The target was a bacterial stress-response A/B barrel domain-containing protein, possibly a single domain of it.

Target sequence: MVKHIVMFKLKEEFNGKTARENAEEAKARAEQLKDLVPSVEKMEVVCNAPAADGTNYELALICDFQDMAGLDAYQKHPEHVKFGAFISQMRESRACIDYEY

Starting binder, an 80-residue miniprotein: QRFVPPKYNDEESLKAADFMQERLDDAVSKGYSNEEIATIVYELRNALADKNGVSPERSRILTNQADDFIDFVMRYLKNQ

Folding the sequences together gives this model.
Amino acid sequence: MVKHIVMFKLKEEFNGKTARENAEEAKARAEQLKDLVPSVEKMEVVCNAPAADGTNYELALICDFQDMAGLDAYQKHPEHVKFGAFISQMRESRACIDYEY
Amino acid sequence: QRFVPPKYNDEESLKAADFMQERLDDAVSKGYSNEEIATIVYELRNALADKNGVSPERSRILTNQADDFIDFVMRYLKNQ
């Protein structure tokens, strides 16, 4: 199995919305990927808690795939490309870890 | 401005970066939106990654380089 964890730090403001507002919209969009992308075995999308440190990353995607080929198919998938294009406008930083288990 | 890959400096990564830079210059000259430019870059990454027996490991490298390139592009366009 492969665990794919991605975190996004968002711009403080984009299109008149706060980082938190944009993170919630991005979460709603990313949650659709689980049902749209066949190689996704499991997906959890989370936002930084309202009470947490505001300097934390705002959004995380926590995904499971059967193998690296499944992760690759996910990243190439047209629906993932749509999400990537959407979030790229408002992200400041992206961090990623992939591990096998 | 030209994008210099911060993480990957092998010959294939530098060629991909140059090719992406050419696509950026073309898209900016045509007035494409930031979202359209990001879509083009990701689709180009897919085409390169699917070419002639590219390994899953190489495909992941191209994915990360595309994200780094898009981050550079978005920062550049913010300052226009």
């Amino acid at each position: 199995m492969v665990k794919h964890i991605v975190m996004f730090k968002l711009k403080e403001e984009f299109n008149g919305k706060t980082a938190r507002e944009n993170a919630e919209e991005a979460k709603a969009r990313a949650e659709q990927l689980k049902d749209l992308v066949p190689s996704v075995e499991k997906m959890e999308v989370v936002c930084n808690a309202p009470a947490a440190d505001g300097t934390n990353y705002e959004l995380a995607l926590i995904c499971d795939f059967q193998d690296m080929a499944g992760l690759d198919a996910y990243q190439k998938h047209p629906e993932h490309v749509k999400f990537g294009a959407f979030i790229s406008q408002m992200r400041e930083s992206r961090a990623c870890i992939d591990y096998e288990y | 401005q030209r994008f210099v890959p911060p993480k990957y400096n092998d010959e294939e990564s530098l060629k991909a970066a140059d090719f992406m830079q050419e696509r950026l210059d073309d898209a900016v000259s045509k007035g494409y939106s930031n979202e359209e430019i990001a879509t083009i870059v990701y689709e180009l990454r897919n085409a390169l990654a699917d070419k002639n027996g590219v390994s899953p490991e190489r495909s992941r490298i191209l994915t990360n380089q595309a994200d780094d390139f898009i981050d550079f592009v978005m920062r550049y366009l913010k300052n226009q």

The site lay mostly on the target's helices, from M68 to Q89, where V81, G84 and A85 formed a small nonpolar patch. Charged target residues included D72 and K76 on the helices, K11 and R91 in loops, and E92 and R94 on a strand. The binder faced this surface with its helices 2 and 3. None of these binders was made or assayed; all structures and outcomes are predictions.

## Design 1

The first design made two binder changes, E35→D + R75→E. E35, on helix 2, rested against target A85 and Q89, while R75, on helix 3, only grazed target E92. Predicted binding was sharply reduced, and no reliable bound arrangement emerged. Aspartate may have been too short to preserve the packing, or the new glutamate may have repelled E92.

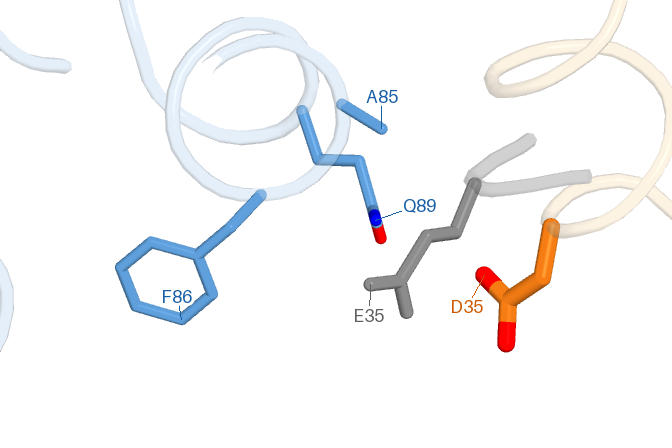
Binder change E35→D, with the old side chain in gray, the new one in orange, and target A85, F86 and Q89 in blue. Throughout, dashed lines are the polar contacts of just the one model drawn; the text goes by what most predictions agree on, which may be fewer bonds.

## Design 2

T39→I + N46→D altered helix 2. T39 brushed target V81 and A85; N46 lay against target K76 and hydrogen-bonded to its backbone. The modelled interaction became much weaker than the starting design's, leaving the binder's placement uncertain. Aspartate lacks asparagine's hydrogen-bond donor, which may have cost the backbone bond, although isoleucine could also have contributed.

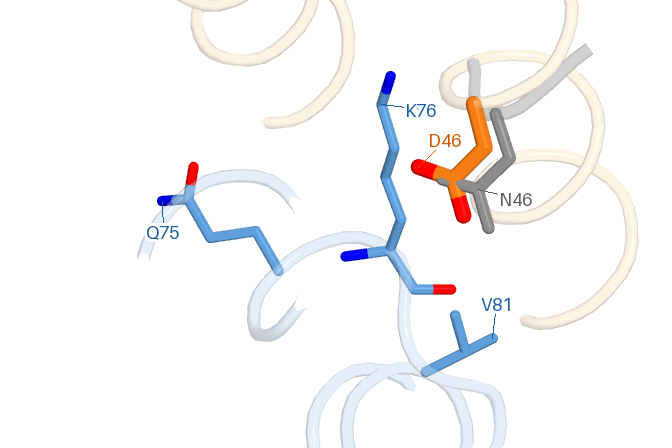
N46→D beside target Q75, K76 and V81.

## Design 3

T39→D replaced only the threonine that skimmed target V81 and A85. This design was predicted to bind far more weakly than the start and had no dependable pose. A carboxylate is costly to strip of water, so it probably suited this nonpolar patch poorly. Even a light contact can restrict what a position tolerates.

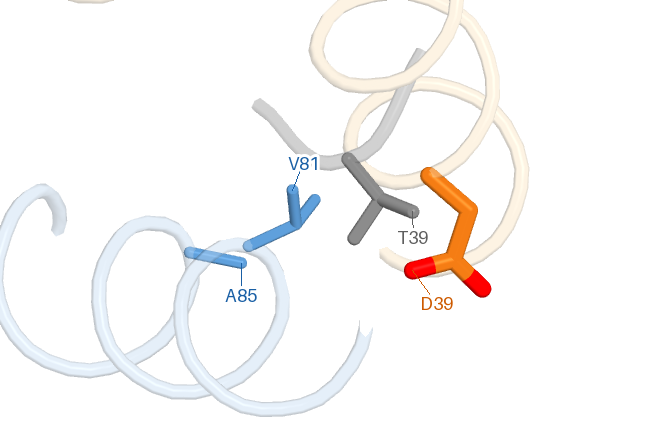
T39→D near target V81 and A85.

## Design 4

E43→K + K78→E reversed two charges. E43, on helix 2, had no lasting contact with the target, and K78, on helix 3, just reached target K11. Predicted binding was improved, and this design became the incumbent, the best so far and the base for further changes. E78 formed a salt bridge with K11, while K43 still had no steady partner. Turning repulsion into attraction is a plausible explanation, though neither change was tried alone.

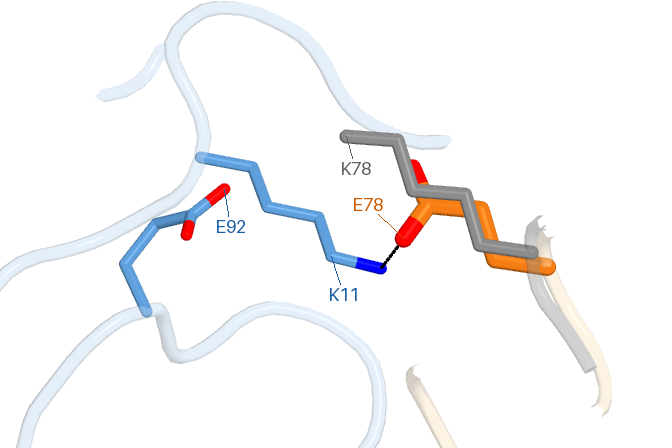
K78→E with target K11 and E92.

## Design 5

Next came T39→K + R45→A + D67→T + M74→I. R45, on helix 2, hydrogen-bonded to the backbone of target Q75, and D67, on helix 3, formed salt bridges with target R91 and R94. T39 lightly touched target V81 and A85, as M74 did S88 and Q89. Together the changes were predicted to diminish binding greatly, and no convincing complex formed. Alanine could not keep the side-chain hydrogen bond, nor threonine the salt bridges, so several losses may have added up.

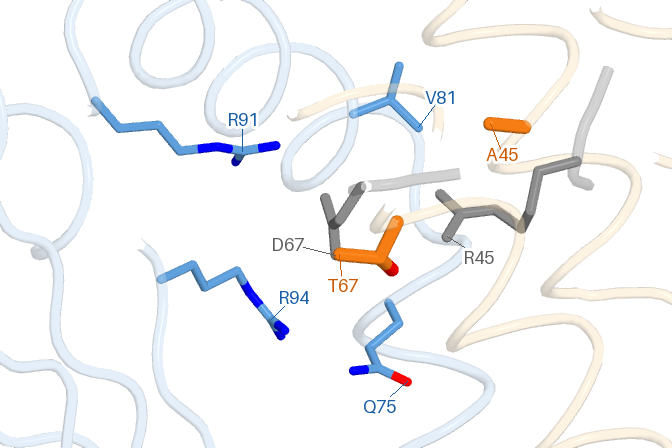
D67→T + R45→A laid onto the earlier design's pose, with target Q75, V81, R91 and R94.

## Design 6

I70→S put a small polar residue on helix 3, where isoleucine had made only glancing contact with target S88 and R91. The modelled interaction weakened severely, and the binder found no clear position. Such faint contacts did not explain the loss; perhaps I70 supported the binder's own helix packing.

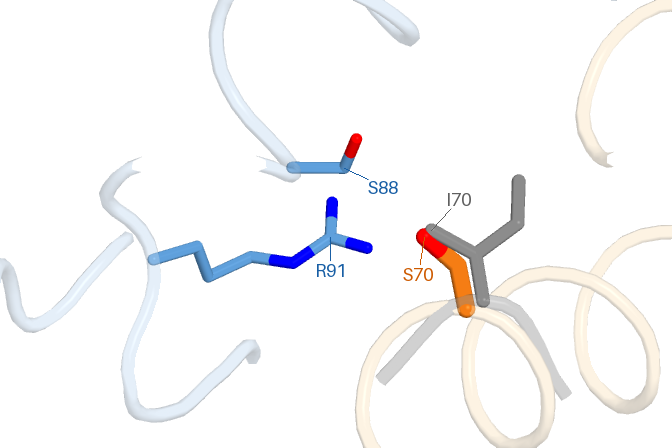
I70→S next to target S88 and R91.

## Design 7

This design combined T39→R + Y42→R + R60→H + D67→T. T39 bordered the nonpolar patch, and Y42 covered target V81 and G84 while hydrogen-bonding to R91. On helix 3, R60 leaned on target M68 and D67 paired with target R91 and R94. Predicted binding fell far below the incumbent's, with no trustworthy pose. Adding arginines by a nonpolar patch while removing an acid from a positive one probably mismatched both surfaces, but no single change could be blamed.

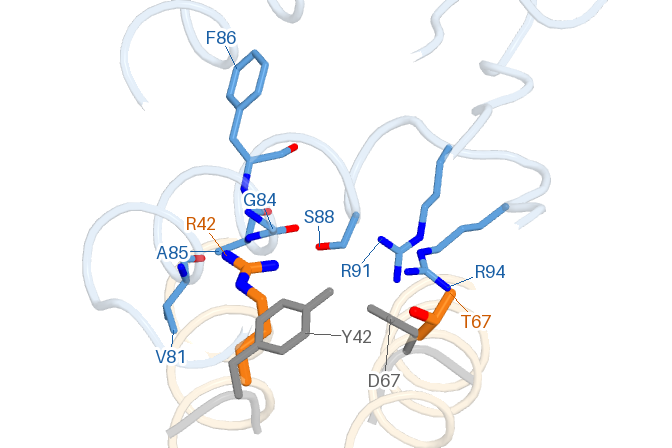
Y42→R + D67→T overlaid on the earlier design's pose, with target V81, G84, A85, F86, S88, R91 and R94.

## Design 8

D71→E lengthened by one carbon the helix 3 acid that formed a salt bridge with target R91. The change was predicted to diminish binding substantially. E71 held no steady contact with the target. The extra length apparently displaced the carboxylate and brought nothing in return: conserving a charge need not conserve an interaction.

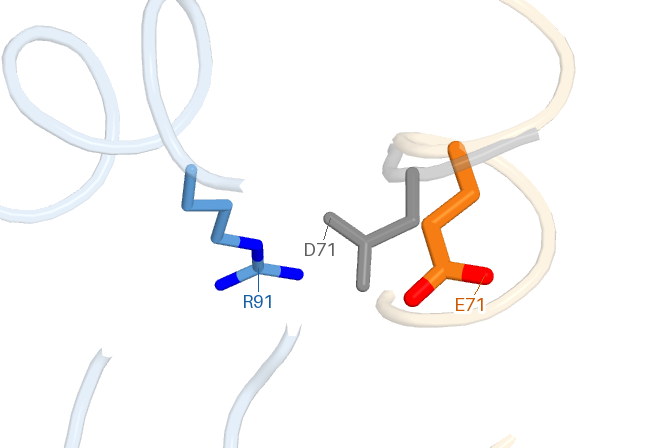
D71→E and target R91.

## Design 9

N34→L changed a helix 2 residue that barely reached target Q89. The design was predicted to bind more weakly than the incumbent. Leucine did settle against Q89, so the contacts did not account for the decline. Closer packing at one position need not improve the whole interface.

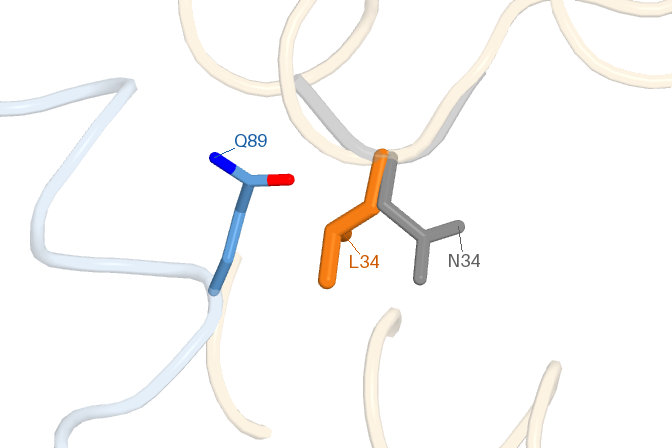
N34→L alongside target Q89.

## Design 10

R60→I exchanged the arginine lying against target M68 for a branched hydrocarbon. The modelled interaction got stronger, and I60 joined K43 and E78 in the new incumbent. Isoleucine nestled against target M68, L71 and D72. Nearby, binder P56 gained packing with target M68 and A69, and binder E57 with M68. The compact nonpolar side chain probably let this end of helix 3 sit more snugly.

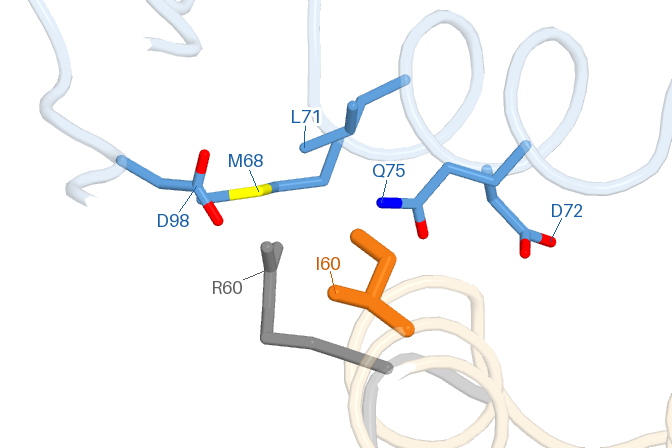
R60→I among target M68, L71, D72, Q75 and D98.

## Design 11

The changes here were Y42→F + S59→A + I60→M + N64→D. Y42 lay on target V81 and G84, S59 hydrogen-bonded to target D72, I60 fitted against target M68, L71 and D72, and N64 grazed target R94. Predicted binding was greatly reduced, and the complex was poorly defined. Loss of the serine hydroxyl or a poorer fit by flexible methionine may have mattered, but their effects could not be separated from the others.

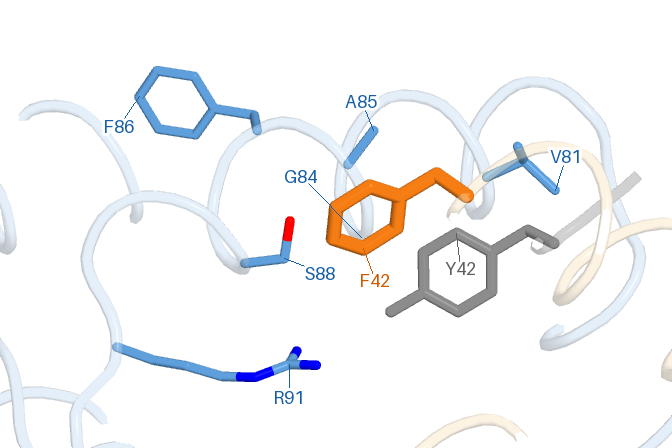
Y42→F placed on the earlier design's pose, with target V81, G84, A85, F86, S88 and R91.

## Design 12

D71→S swapped the acid paired with target R91 for a short, neutral side chain. A much weaker modelled interaction followed, without a reliable pose. Serine presumably gave up the salt bridge and was too small to offer useful packing instead.

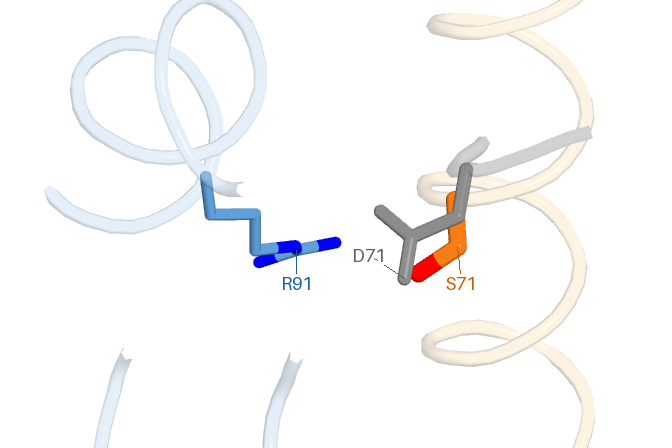
D71→S superimposed on the earlier design's pose, with target R91.

## Design 13

Y42→L + D71→E replaced the ring over target V81 and G84 and the aspartate bridging to target R91. The pair was predicted to diminish binding. L42 kept the ring's packing partners and added A85, whereas E71 only brushed target R91, E92 and S93. The lost salt bridge was again a likely cause. The decline was milder than for D71→E alone, but the incumbents differed, so this did not establish a benefit from leucine.

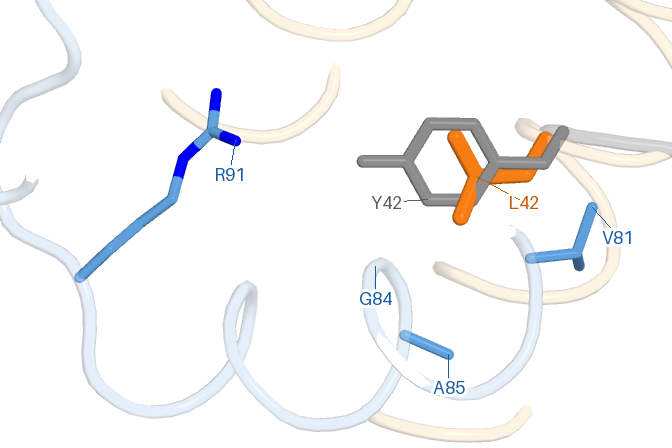
Y42→L with target V81, G84, A85 and R91.

## Design 14

I70→K + D71→N + M74→V + E78→M reworked the end of helix 3. D71 and E78 formed salt bridges with target R91 and K11, respectively; I70 skimmed target S88 and R91, and M74 skimmed S88. The result was predicted to bind far more weakly, and its placement was unresolved. Neutralizing both acids and adding a lysine probably left this stretch ill matched to its positive neighbors on the target.

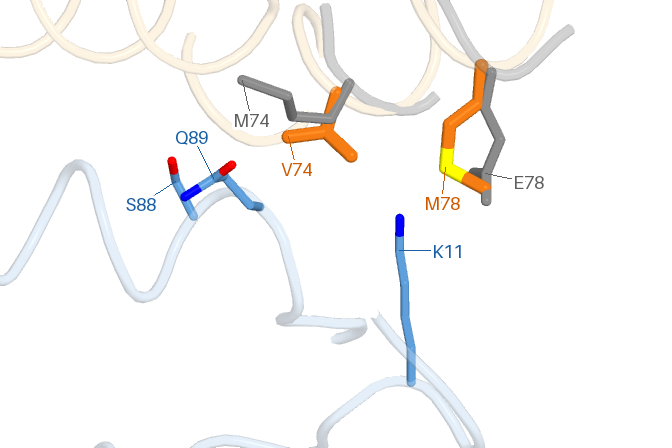
E78→M + M74→V laid onto the earlier design's pose, with target K11, S88 and Q89.

## Design 15

D67→I substituted a hydrocarbon for the aspartate that paired with target R91 and R94 and also rested against R94. Predicted binding dropped steeply, and no credible complex remained. Isoleucine could not balance either arginine's charge. This single change, consistent with both designs containing D67→T, suggested that the position needed its acid.

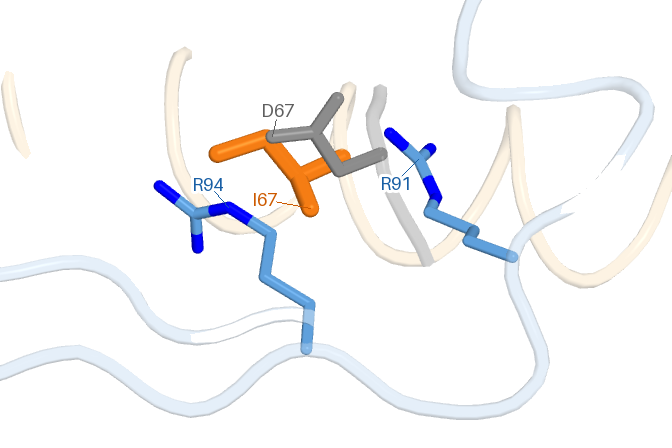
D67→I set on the earlier design's pose, with target R91 and R94.

## Design 16

E35→L + T63→Y + D71→Y + M74→Q spanned both interface helices. E35 lay against target A85 and Q89, T63 against target Q75, D71 bridged to target R91, and M74 just touched target S88. The combination was predicted to boost binding and became the incumbent.

L35 kept the same partners with a nonpolar side chain, and Y63 reached target H80 as well as Q75. Y71 gave up the salt bridge but lay against target E92 and hydrogen-bonded to its backbone. Q74 both packed against S88 and hydrogen-bonded to it, and the unchanged binder N64 gained a hydrogen bond to target R94. Broader packing and new hydrogen bonds plausibly outweighed the lost charge pair, though the credit belonged to the set as a whole.

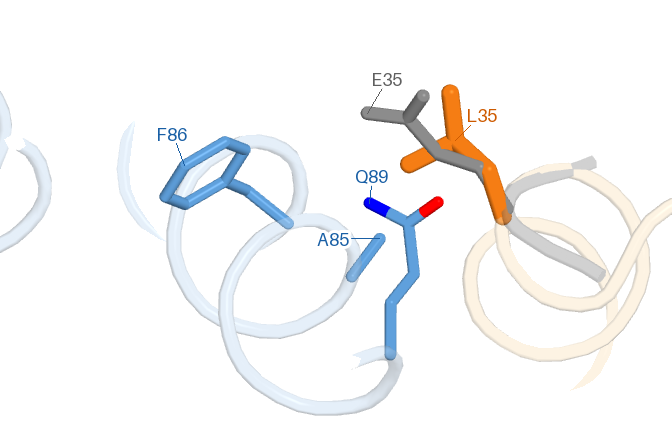
E35→L beside target A85, F86 and Q89.

## The final design

Design 16 was the best overall and was predicted to bind far more tightly than the start, with a confidently modelled interface. It carried E35→L + E43→K + R60→I + T63→Y + D71→Y + M74→Q + K78→E.

Final sequence: QRFVPPKYNDEESLKAADFMQERLDDAVSKGYSNLEIATIVYKLRNALADKNGVSPERSIILYNQADDFIYFVQRYLENQ

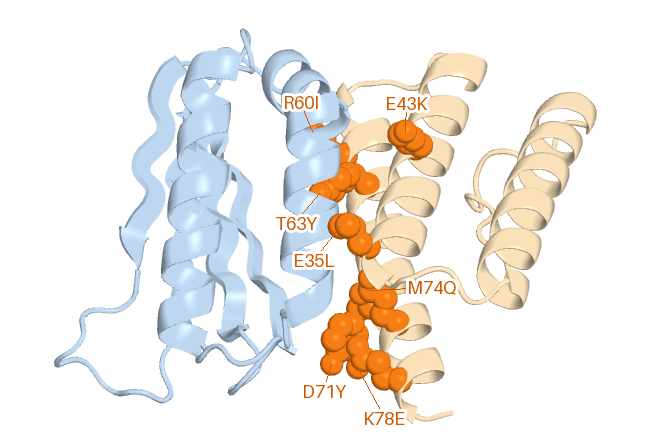
The whole final complex, with the target in pale blue, the binder in pale orange, and side chains that differ from the start as orange spheres.

## What this target wants

On binder helix 2, the predictions favored uncharged packing over the target's V81, G84 and A85 patch, supplied by L35, A38 and Y42. Further along, binder R45, N46 and D50 held target K76 through packing, a backbone hydrogen bond and a salt bridge, respectively.

On helix 3, they favored a branched nonpolar residue at 60 against target M68 and L71, aspartate at 67 for target R91 and R94, and probably an acid at 78 opposite target K11. Tyrosines at 63 and 71 and glutamine at 74 were favored as a group with L35, while polar S59 and N64 supplied hydrogen bonds to target D72 and R94.

The predictions disfavored aspartate at binder position 39, leucine at 34, serine at 70 and loss of the acid at 67. Giving up the salt bridge at 71 accompanied better predicted binding only when new packing and hydrogen bonds took its place.